The target is a WGR domain-containing protein from Alphaproteobacteria, and the sequence used here may be just one domain of it. Its binding site spans strands, helices and a short loop, and is rich in arginine and glutamine.

Target sequence: MYLRFEKFSHRDGQHRYLVLSLTPTLFGDWCVIQSTGPIGQPGGQERRNYCPTLGEAETLFESTRERQVKRGFVPIPVQMGLF

The starting design is a 79-residue minibinder: NSIMEEFEELLERLRNSKSVDEVLIIWDDFDDWIMAVRKRLGGKDKDVQEFLQELKDKFQRKANIRIRIIKAIEAALNQ

Backbone model:
Amino acid sequence: MYLRFEKFSHRDGQHRYLVLSLTPTLFGDWCVIQSTGPIGQPGGQERRNYCPTLGEAETLFESTRERQVKRGFVPIPVQMGLF
Amino acid sequence: NSIMEEFEELLERLRNSKSVDEVLIIWDDFDDWIMAVRKRLGGKDKDVQEFLQELKDKFQRKANIRIRIIKAIEAALNQ
């Protein structure tokens, strides 16, 4: 489960990406991954939050999606398998 | 404000957070801040990259500990 967002601020010219993903681990739990950074420049951060169940991971994924939209990130249509 | 004073302010916010949602908001602010610090320090220097990695590692440890504390308090209050 993957979503890509971009945020562009006309105020400071900052252009950023955010990728939110949910994947099973090799250990049978679930990982929500948030990667963010500047577009077209090196540098970025990644965080991983592990959940014991898919349900908890889906809840974290959805609440994170909502929060990033509120922060001004706009969803970008993404083709399956492009990440 | 020095970079370390700014970092300590983020850690103070983290220490005072009361929910997992607040921790995640502060973590988003940290991500924005660390990208700005990289720009201020001239981003490509190896010593700068190591310094920033140390701050990232410390913040992540503190944030994860705070989440565990918050979840433990919430579990106790649900008794």
């Amino acid at each position: 489960m993957y979503l890509r967002f971009e945020k562009f601020s006309h105020r400071d010219g900052q252009h950023r990406y955010l990728v939110l993903s949910l994947t099973p681990t090799l250990f049978g739990d679930w990982c929500v991954i948030q990667s963010t950074g500047p577009i077209g420049q090196p540098g970025g951060q990644e965080r991983r939050n592990y959940c014991p169940t898919l349900g908890e991971a889906e809840t974290l994924f959805e609440s994170t999606r909502e929060r990033q939209v509120k922060r001004g990130f706009v969803p970008i249509p993404v083709q399956m398998g492009l990440f | 404000n020095s970079i370390m004073e700014e970092f300590e302010e983020l850690l103070e916010r983290l220490r005072n957070s009361k929910s997992v949602d607040e921790v995640l908001i502060i973590w988003d602010d940290f991500d924005d801040w660390i990208m700005a610090v990289r720009k201020r320090l001239g981003g490509k220097d190896k010593d700068v990259q190591e310094f920033l990695q140390e701050l990232k590692d410390k913040f992540q440890r503190k944030a994860n500990i705070r989440i565990r504390i918050i979840k433990a308090i919430e579990a106790a209050l649900n008794q």

Most contacts come from the binder's second helix. There, D28 forms salt bridges with target R47 and R67, and D32 with target R16 and R71. Binder W27 rests against target R47, D31 against target T36 and Q45, and M35 against target R16 and G37, while binder R38 reaches P42 in the target's loop. Binder I34 and, from the third helix, K56 also lie against target Q45.

All structures and effects described here are computed predictions, not measurements, and real binding may differ. Each step mutates the template, meaning the best design so far, and is judged against it.

Here is the call for M35F: predicted binding is up. Phenylalanine keeps methionine's contacts with target R16 and G37 and adds target P38. A flat aromatic ring can lie well against both arginine and proline, which plausibly explains the gain. New hydrogen bonds also appear from binder R38 to target Q41, from binder K56 to the backbone of target G44, and, through backbone, between binder D28 and target R71. F35 joins the template.

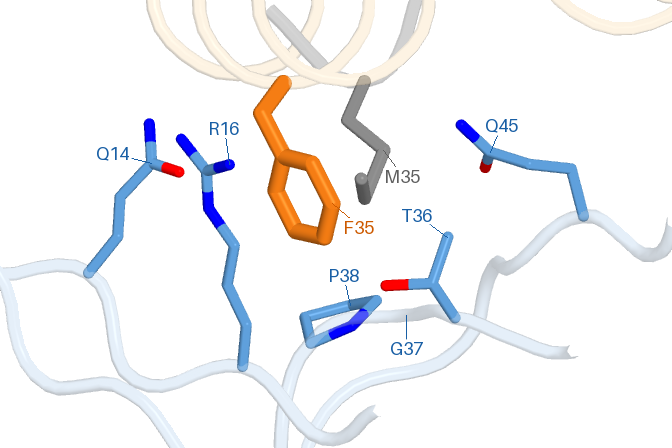
M35F beside target R16, G37 and P38, with the old side chain in gray, the new one in orange and target residues in blue. Dashes in these pictures mark polar contacts in a single prediction; only those that persist from model to model count as bonds in the text.

According to the structural model, D31T+F35Q greatly decreases binding to the target. In the template, D31 touches target T36 and hydrogen bonds to target Q45, while F35 covers the patch around target R16. The double mutant cannot be placed reliably on the target, so its contacts are unknown. Losing an acid and an aromatic ring from the same helix face may be too much, but their effects cannot be separated. Neither mutation is kept.

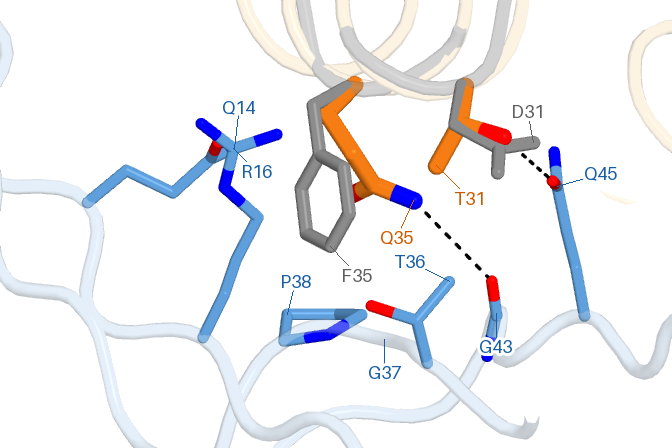
D31T+F35Q with target R16, T36, P38 and Q45.

If you make F35V in this binder, binding is expected to go down. Valine only grazes target Q14 and R16, where phenylalanine lay across R16, G37 and P38. The hydrogen bonds from binder R38 to target Q41 and binder K56 to target G44 also disappear. Valine is probably too short for this patch, and its branched shape is less comfortable in a helix.

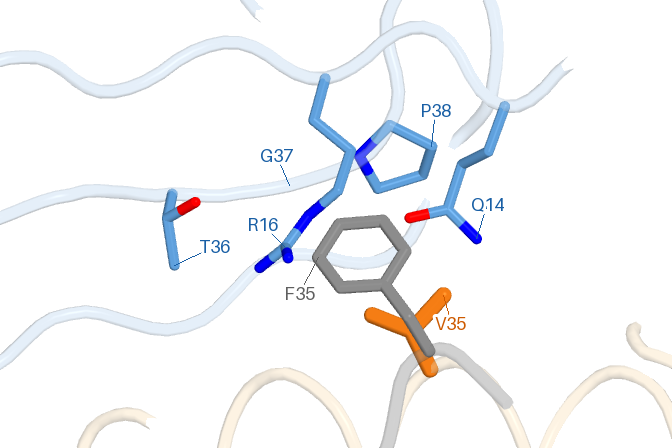
F35V with target Q14, R16, G37 and P38.

Modelled binding after F35S is worse than that of the template. Serine does find partners, making a hydrogen bond to target R16 and a backbone hydrogen bond with target Q14, but it gives up the ring's packing. Exposed hydrogen bonds compete with water, so they may repay little of that loss. F35 stays.

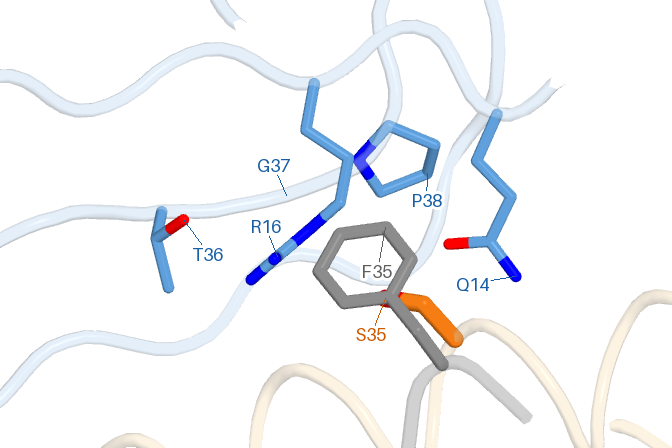
F35S with target Q14, R16, G37 and P38.

The sequence containing D32N is predicted to bind the target far more loosely. Asparagine has nearly the shape of aspartate but no charge, and the salt bridges to target R16 and R71 give way to a hydrogen bond with R16. Binder D28 also loses its backbone hydrogen bond with target R71. Gains elsewhere, such as binder L24 meeting target R67, do not compensate. Because the shape changes so little, charge is the likely requirement, and D32 is retained.

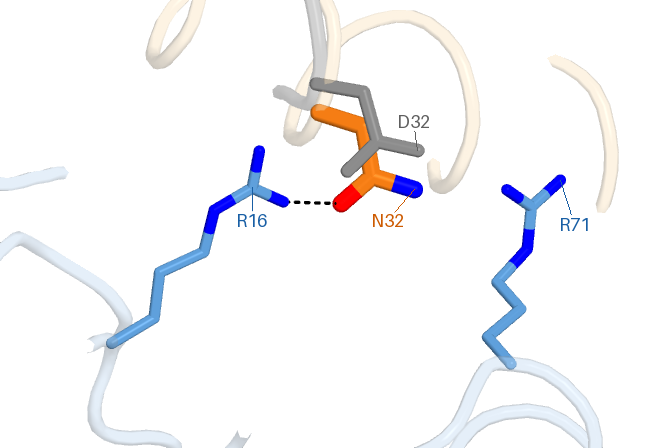
D32N with target R16 and R71.

In the D28Q variant, computed recognition of the target is much poorer than in the template. Binder D28 sits in a polar network, pairing with target R47 and R67 and hydrogen bonding with target Q68 and R71. With glutamine, no dependable arrangement of the complex emerges. A longer, neutral side chain presumably cannot satisfy this cluster of positive charges, and the template keeps its aspartate.

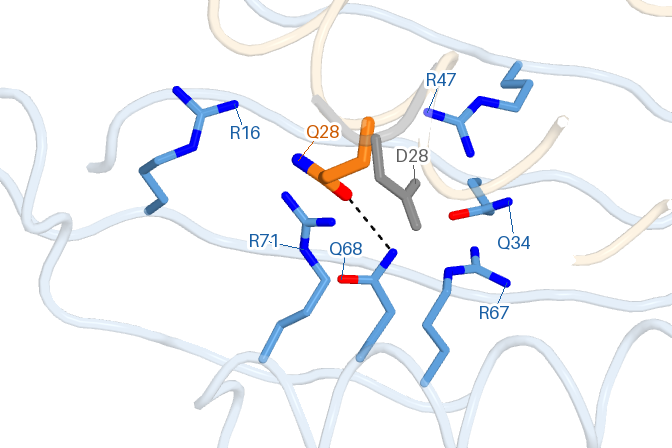
D28Q with target Q34, R47, R67, Q68 and R71.

For I34M, the call is that predicted binding is down. In the template, this second-helix isoleucine only brushes target Q45, and methionine makes fuller contact. However, binder R38 loses its hydrogen bonds to target Q41 and P42, and binder K56 loses its bond to target G44. The local gain appears to cost the binder its hold on the target's loop, so I34 stays.

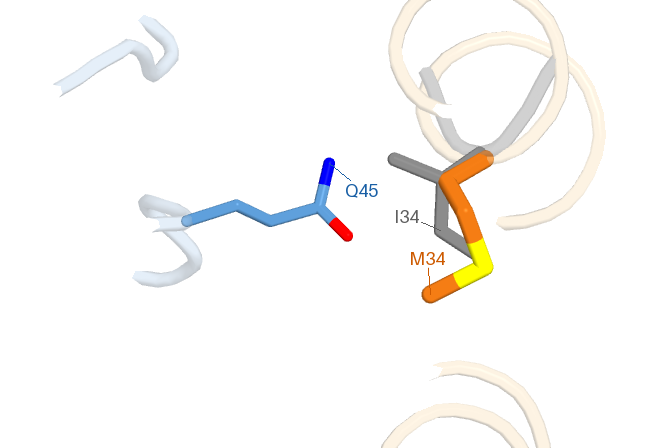
I34M with target Q45.

According to the structural model, K71I leaves binding essentially unaffected. This lysine on the binder's third helix has only a glancing contact with target Y50, and isoleucine has no lasting partner. The hydrogen bond from binder K56 to target G44 drops out at little apparent cost. The position looks peripheral, and the mutation is not adopted.

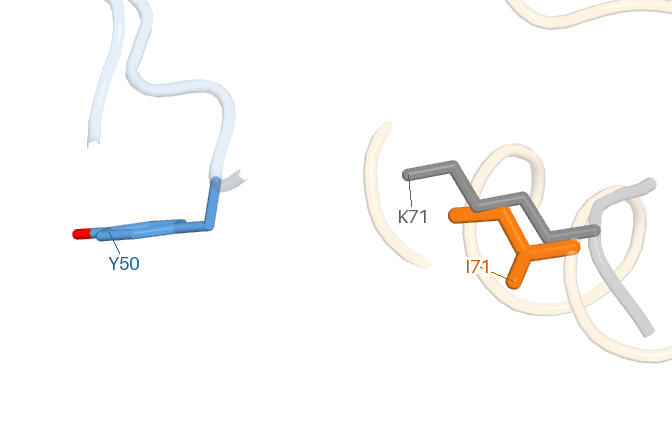
K71I with target Y50.

If you make W27Q+R38Q, predicted binding goes up. Both positions are on the binder's second helix. Q27 still lies against target R47, as tryptophan did, and adds a backbone hydrogen bond with it. Q38 keeps the bond to the backbone of target P42 but loses the one to Q41. Meanwhile, binder D28 gains a salt bridge with target R71, and binder D31 loses its packing against target Q45. Removing a positive charge may suit this arginine-rich site, although neither mutation can be credited alone. Both enter the template.

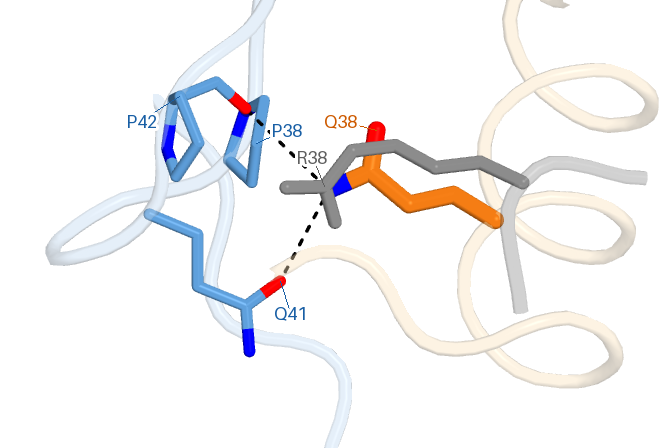
R38Q with target P38, Q41 and P42.

Modelled binding after Q60E is on par with that of the template. On the binder's third helix, Q60 hydrogen bonds to the backbone of target E46, whereas glutamate only skims target E46 and R47. Binder L24 picks up a contact with target R67. With an acid and a base both nearby, the new charge may be repelled about as much as it is attracted. Q60 stays.

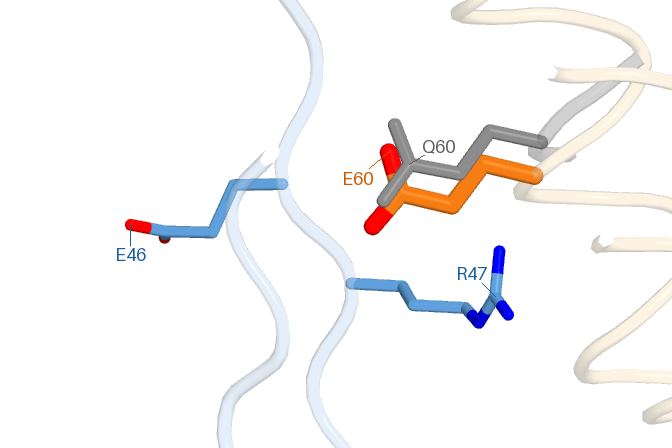
Q60E with target E46 and R47.

The sequence containing D32F is expected to bind much more loosely. The aspartate that bridged target R16 and R71 becomes a bulky, uncharged ring, and the binder's placement turns uncertain. As with asparagine, the missing charge is a likely cause, perhaps worsened by crowding. The ring that helps at binder position 35 is thus rejected just one helical turn away.

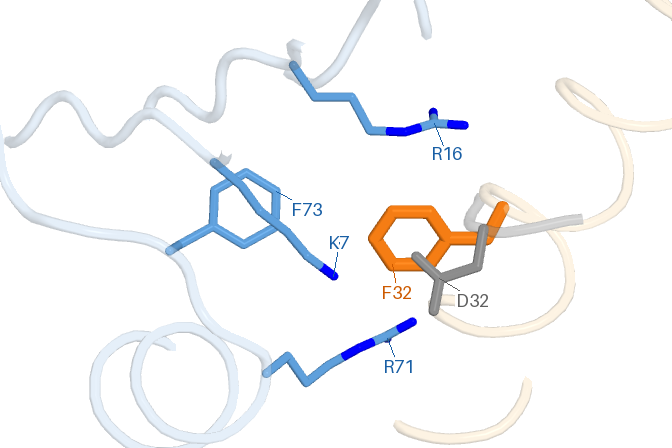
D32F with target K7, R16, R71 and F73.

In the G43F+Q49K variant, predicted recognition is poorer than in the template. Binder G43, in the loop after the second helix, hardly reaches target P42, while phenylalanine settles against target P38 and Q41. On the binder's third helix, Q49 had rested against target P42, and lysine largely loses that contact while adding positive charge. One contact grows as another fades, and this step alone cannot assign the blame. The pair is set aside.

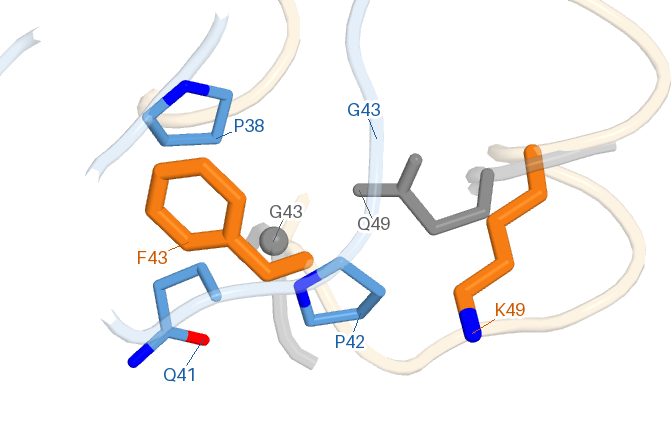
Binder G43F+Q49K with target P38, Q41 and P42.

Here is the call for G43F alone: predicted binding is up. The ring again lies against target P38 and Q41, providing a surface that glycine lacks. Binder Q38 shifts its hydrogen bond from the backbone of target P42 to that of the target's own G43, and binder D31 regains its packing against target Q45. Comparing the two steps points to Q49K as the harmful half of the pair, perhaps through its charge or its weaker contact with target P42. F43 joins the template.

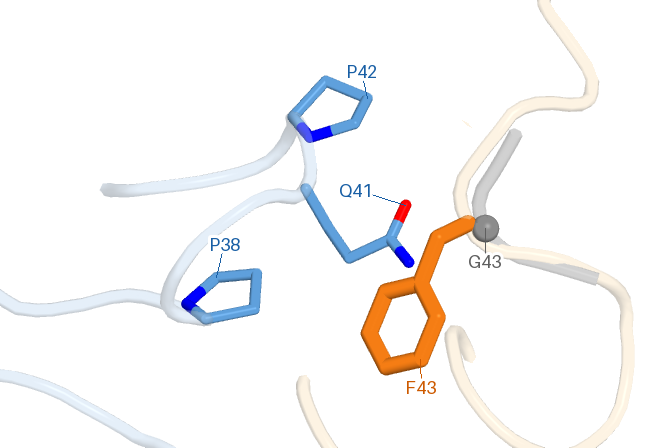
Binder G43F with target P38, Q41 and P42.

According to the structural model, Q60E on this new template leaves binding about the same. Binder Q60 now makes only light contact with target E46 and R47, and glutamate just brushes E46. Binder Q38 also loses its packing against target G43. There seems to be little at position 60 to gain or lose, and the template is unchanged.

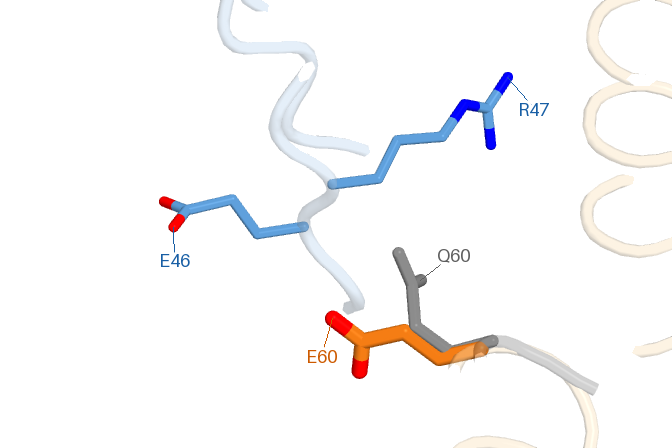
Q60E with target E46 and R47.

If you make D31E+Q60E, computed binding stays roughly put. Like aspartate, binder E31 forms a salt bridge with target R47 and rests against target T36 and Q45, but its hydrogen bond goes to target Q34 instead of Q45. Binder E60 remains at the fringe. Elsewhere, binder L24 and K44 gain contacts with target L60 and P42 respectively, while binder D28 loses its backbone bond with target R71. Position 31 apparently accepts either acid, but the pair is not carried forward.

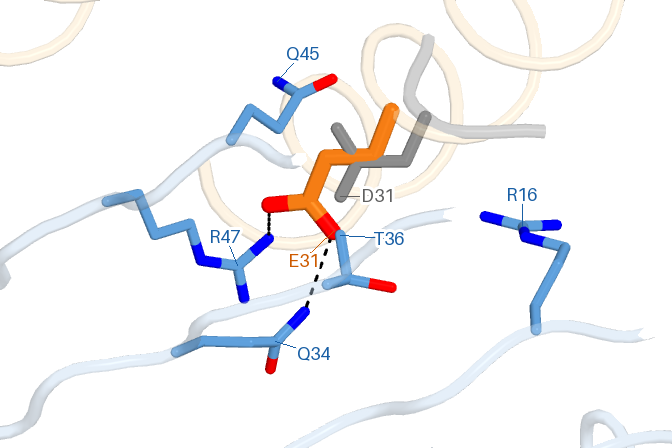
D31E with target Q34, T36, Q45 and R47.

Predicted binding after K39E is worse than that of the template. This lysine on the binder's second helix is only just in contact with target D12, and glutamate puts a negative charge close to that acid. Repulsion is the likely explanation: even on an arginine-rich site, the nearest neighbour can decide which charge fits. K39 stays.

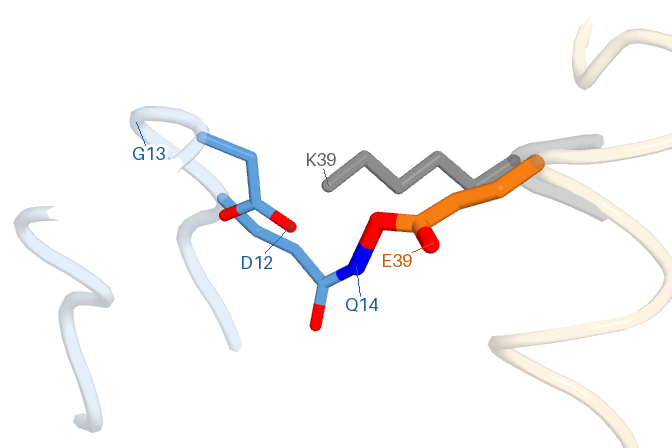
K39E with target D12, G13 and Q14.

The sequence containing I34V+D45N is modelled to bind about as tightly as the template. Valine at binder position 34 grazes target Q45 just as isoleucine does. At position 45 in the binder's loop, neither aspartate nor asparagine has a stable target contact. These are mild changes at lightly engaged positions, and neither is kept.

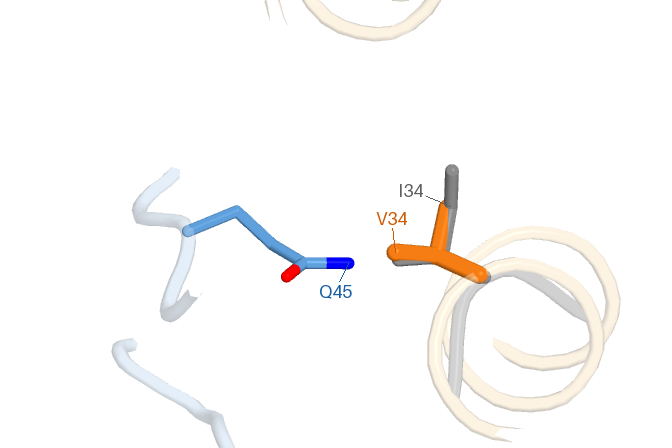
I34V with target Q45.

In the S17A variant, predicted recognition is roughly equal to that of the template. This binder loop position makes no persistent contact with the target as either serine or alanine, so the hydroxyl probably contributes nothing to the interface. S17 stays.

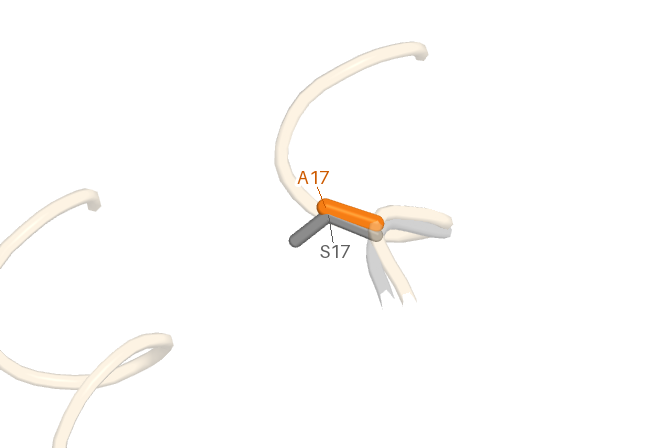
S17A, with no target residue close enough to be drawn.

For I34V+Q60E, the call is that predicted binding is about flat. Binder V34 lightly touches target Q45, and binder E60 lightly touches target E46, much as the original residues did. Binder Q38 loses its hydrogen bond and packing with target G43, while binder K44 gains contact with target P42, changes that may offset each other. The pair is not adopted.

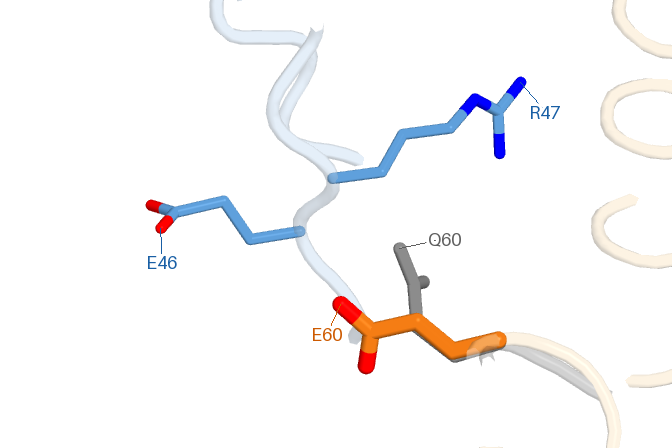
Q60E with target E46 and R47.

The best design overall carries W27Q+M35F+R38Q+G43F. It is predicted to bind far better than the starting design, and its interface is modelled with confidence.

Final sequence: NSIMEEFEELLERLRNSKSVDEVLIIQDDFDDWIFAVQKRLGFKDKDVQEFLQELKDKFQRKANIRIRIIKAIEAALNQ

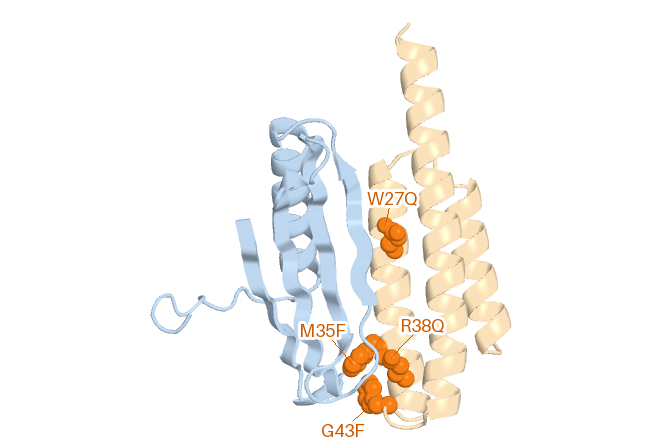
The whole final complex, with the target in pale blue, the binder in pale orange and the side chains changed by W27Q+M35F+R38Q+G43F as orange spheres.

Above all, the predictions favor an acidic face on the binder's second helix. D28 pairs with target R47, R67 and R71, and D32 with target R16 and R71, and even a similar neutral amide is very costly at either position. Binder D31 adds a salt bridge to target R47, and glutamate appears acceptable there.

Beside this charged core, the predictions favor aromatic rings at binder positions 35 and 43, both lying against target P38. Glutamines at binder positions 27 and 38 are favored as a pair, with Q38 and binder K56 hydrogen bonding to the backbone of the target's loop. Binder positions 17, 45, 60 and 71 seem indifferent to the changes tried. The binder changes to avoid, on these predictions, are removing the charge at 28 or 32, a small side chain at 35, methionine at 34, lysine at 49, and an acid at 39, where it faces target D12.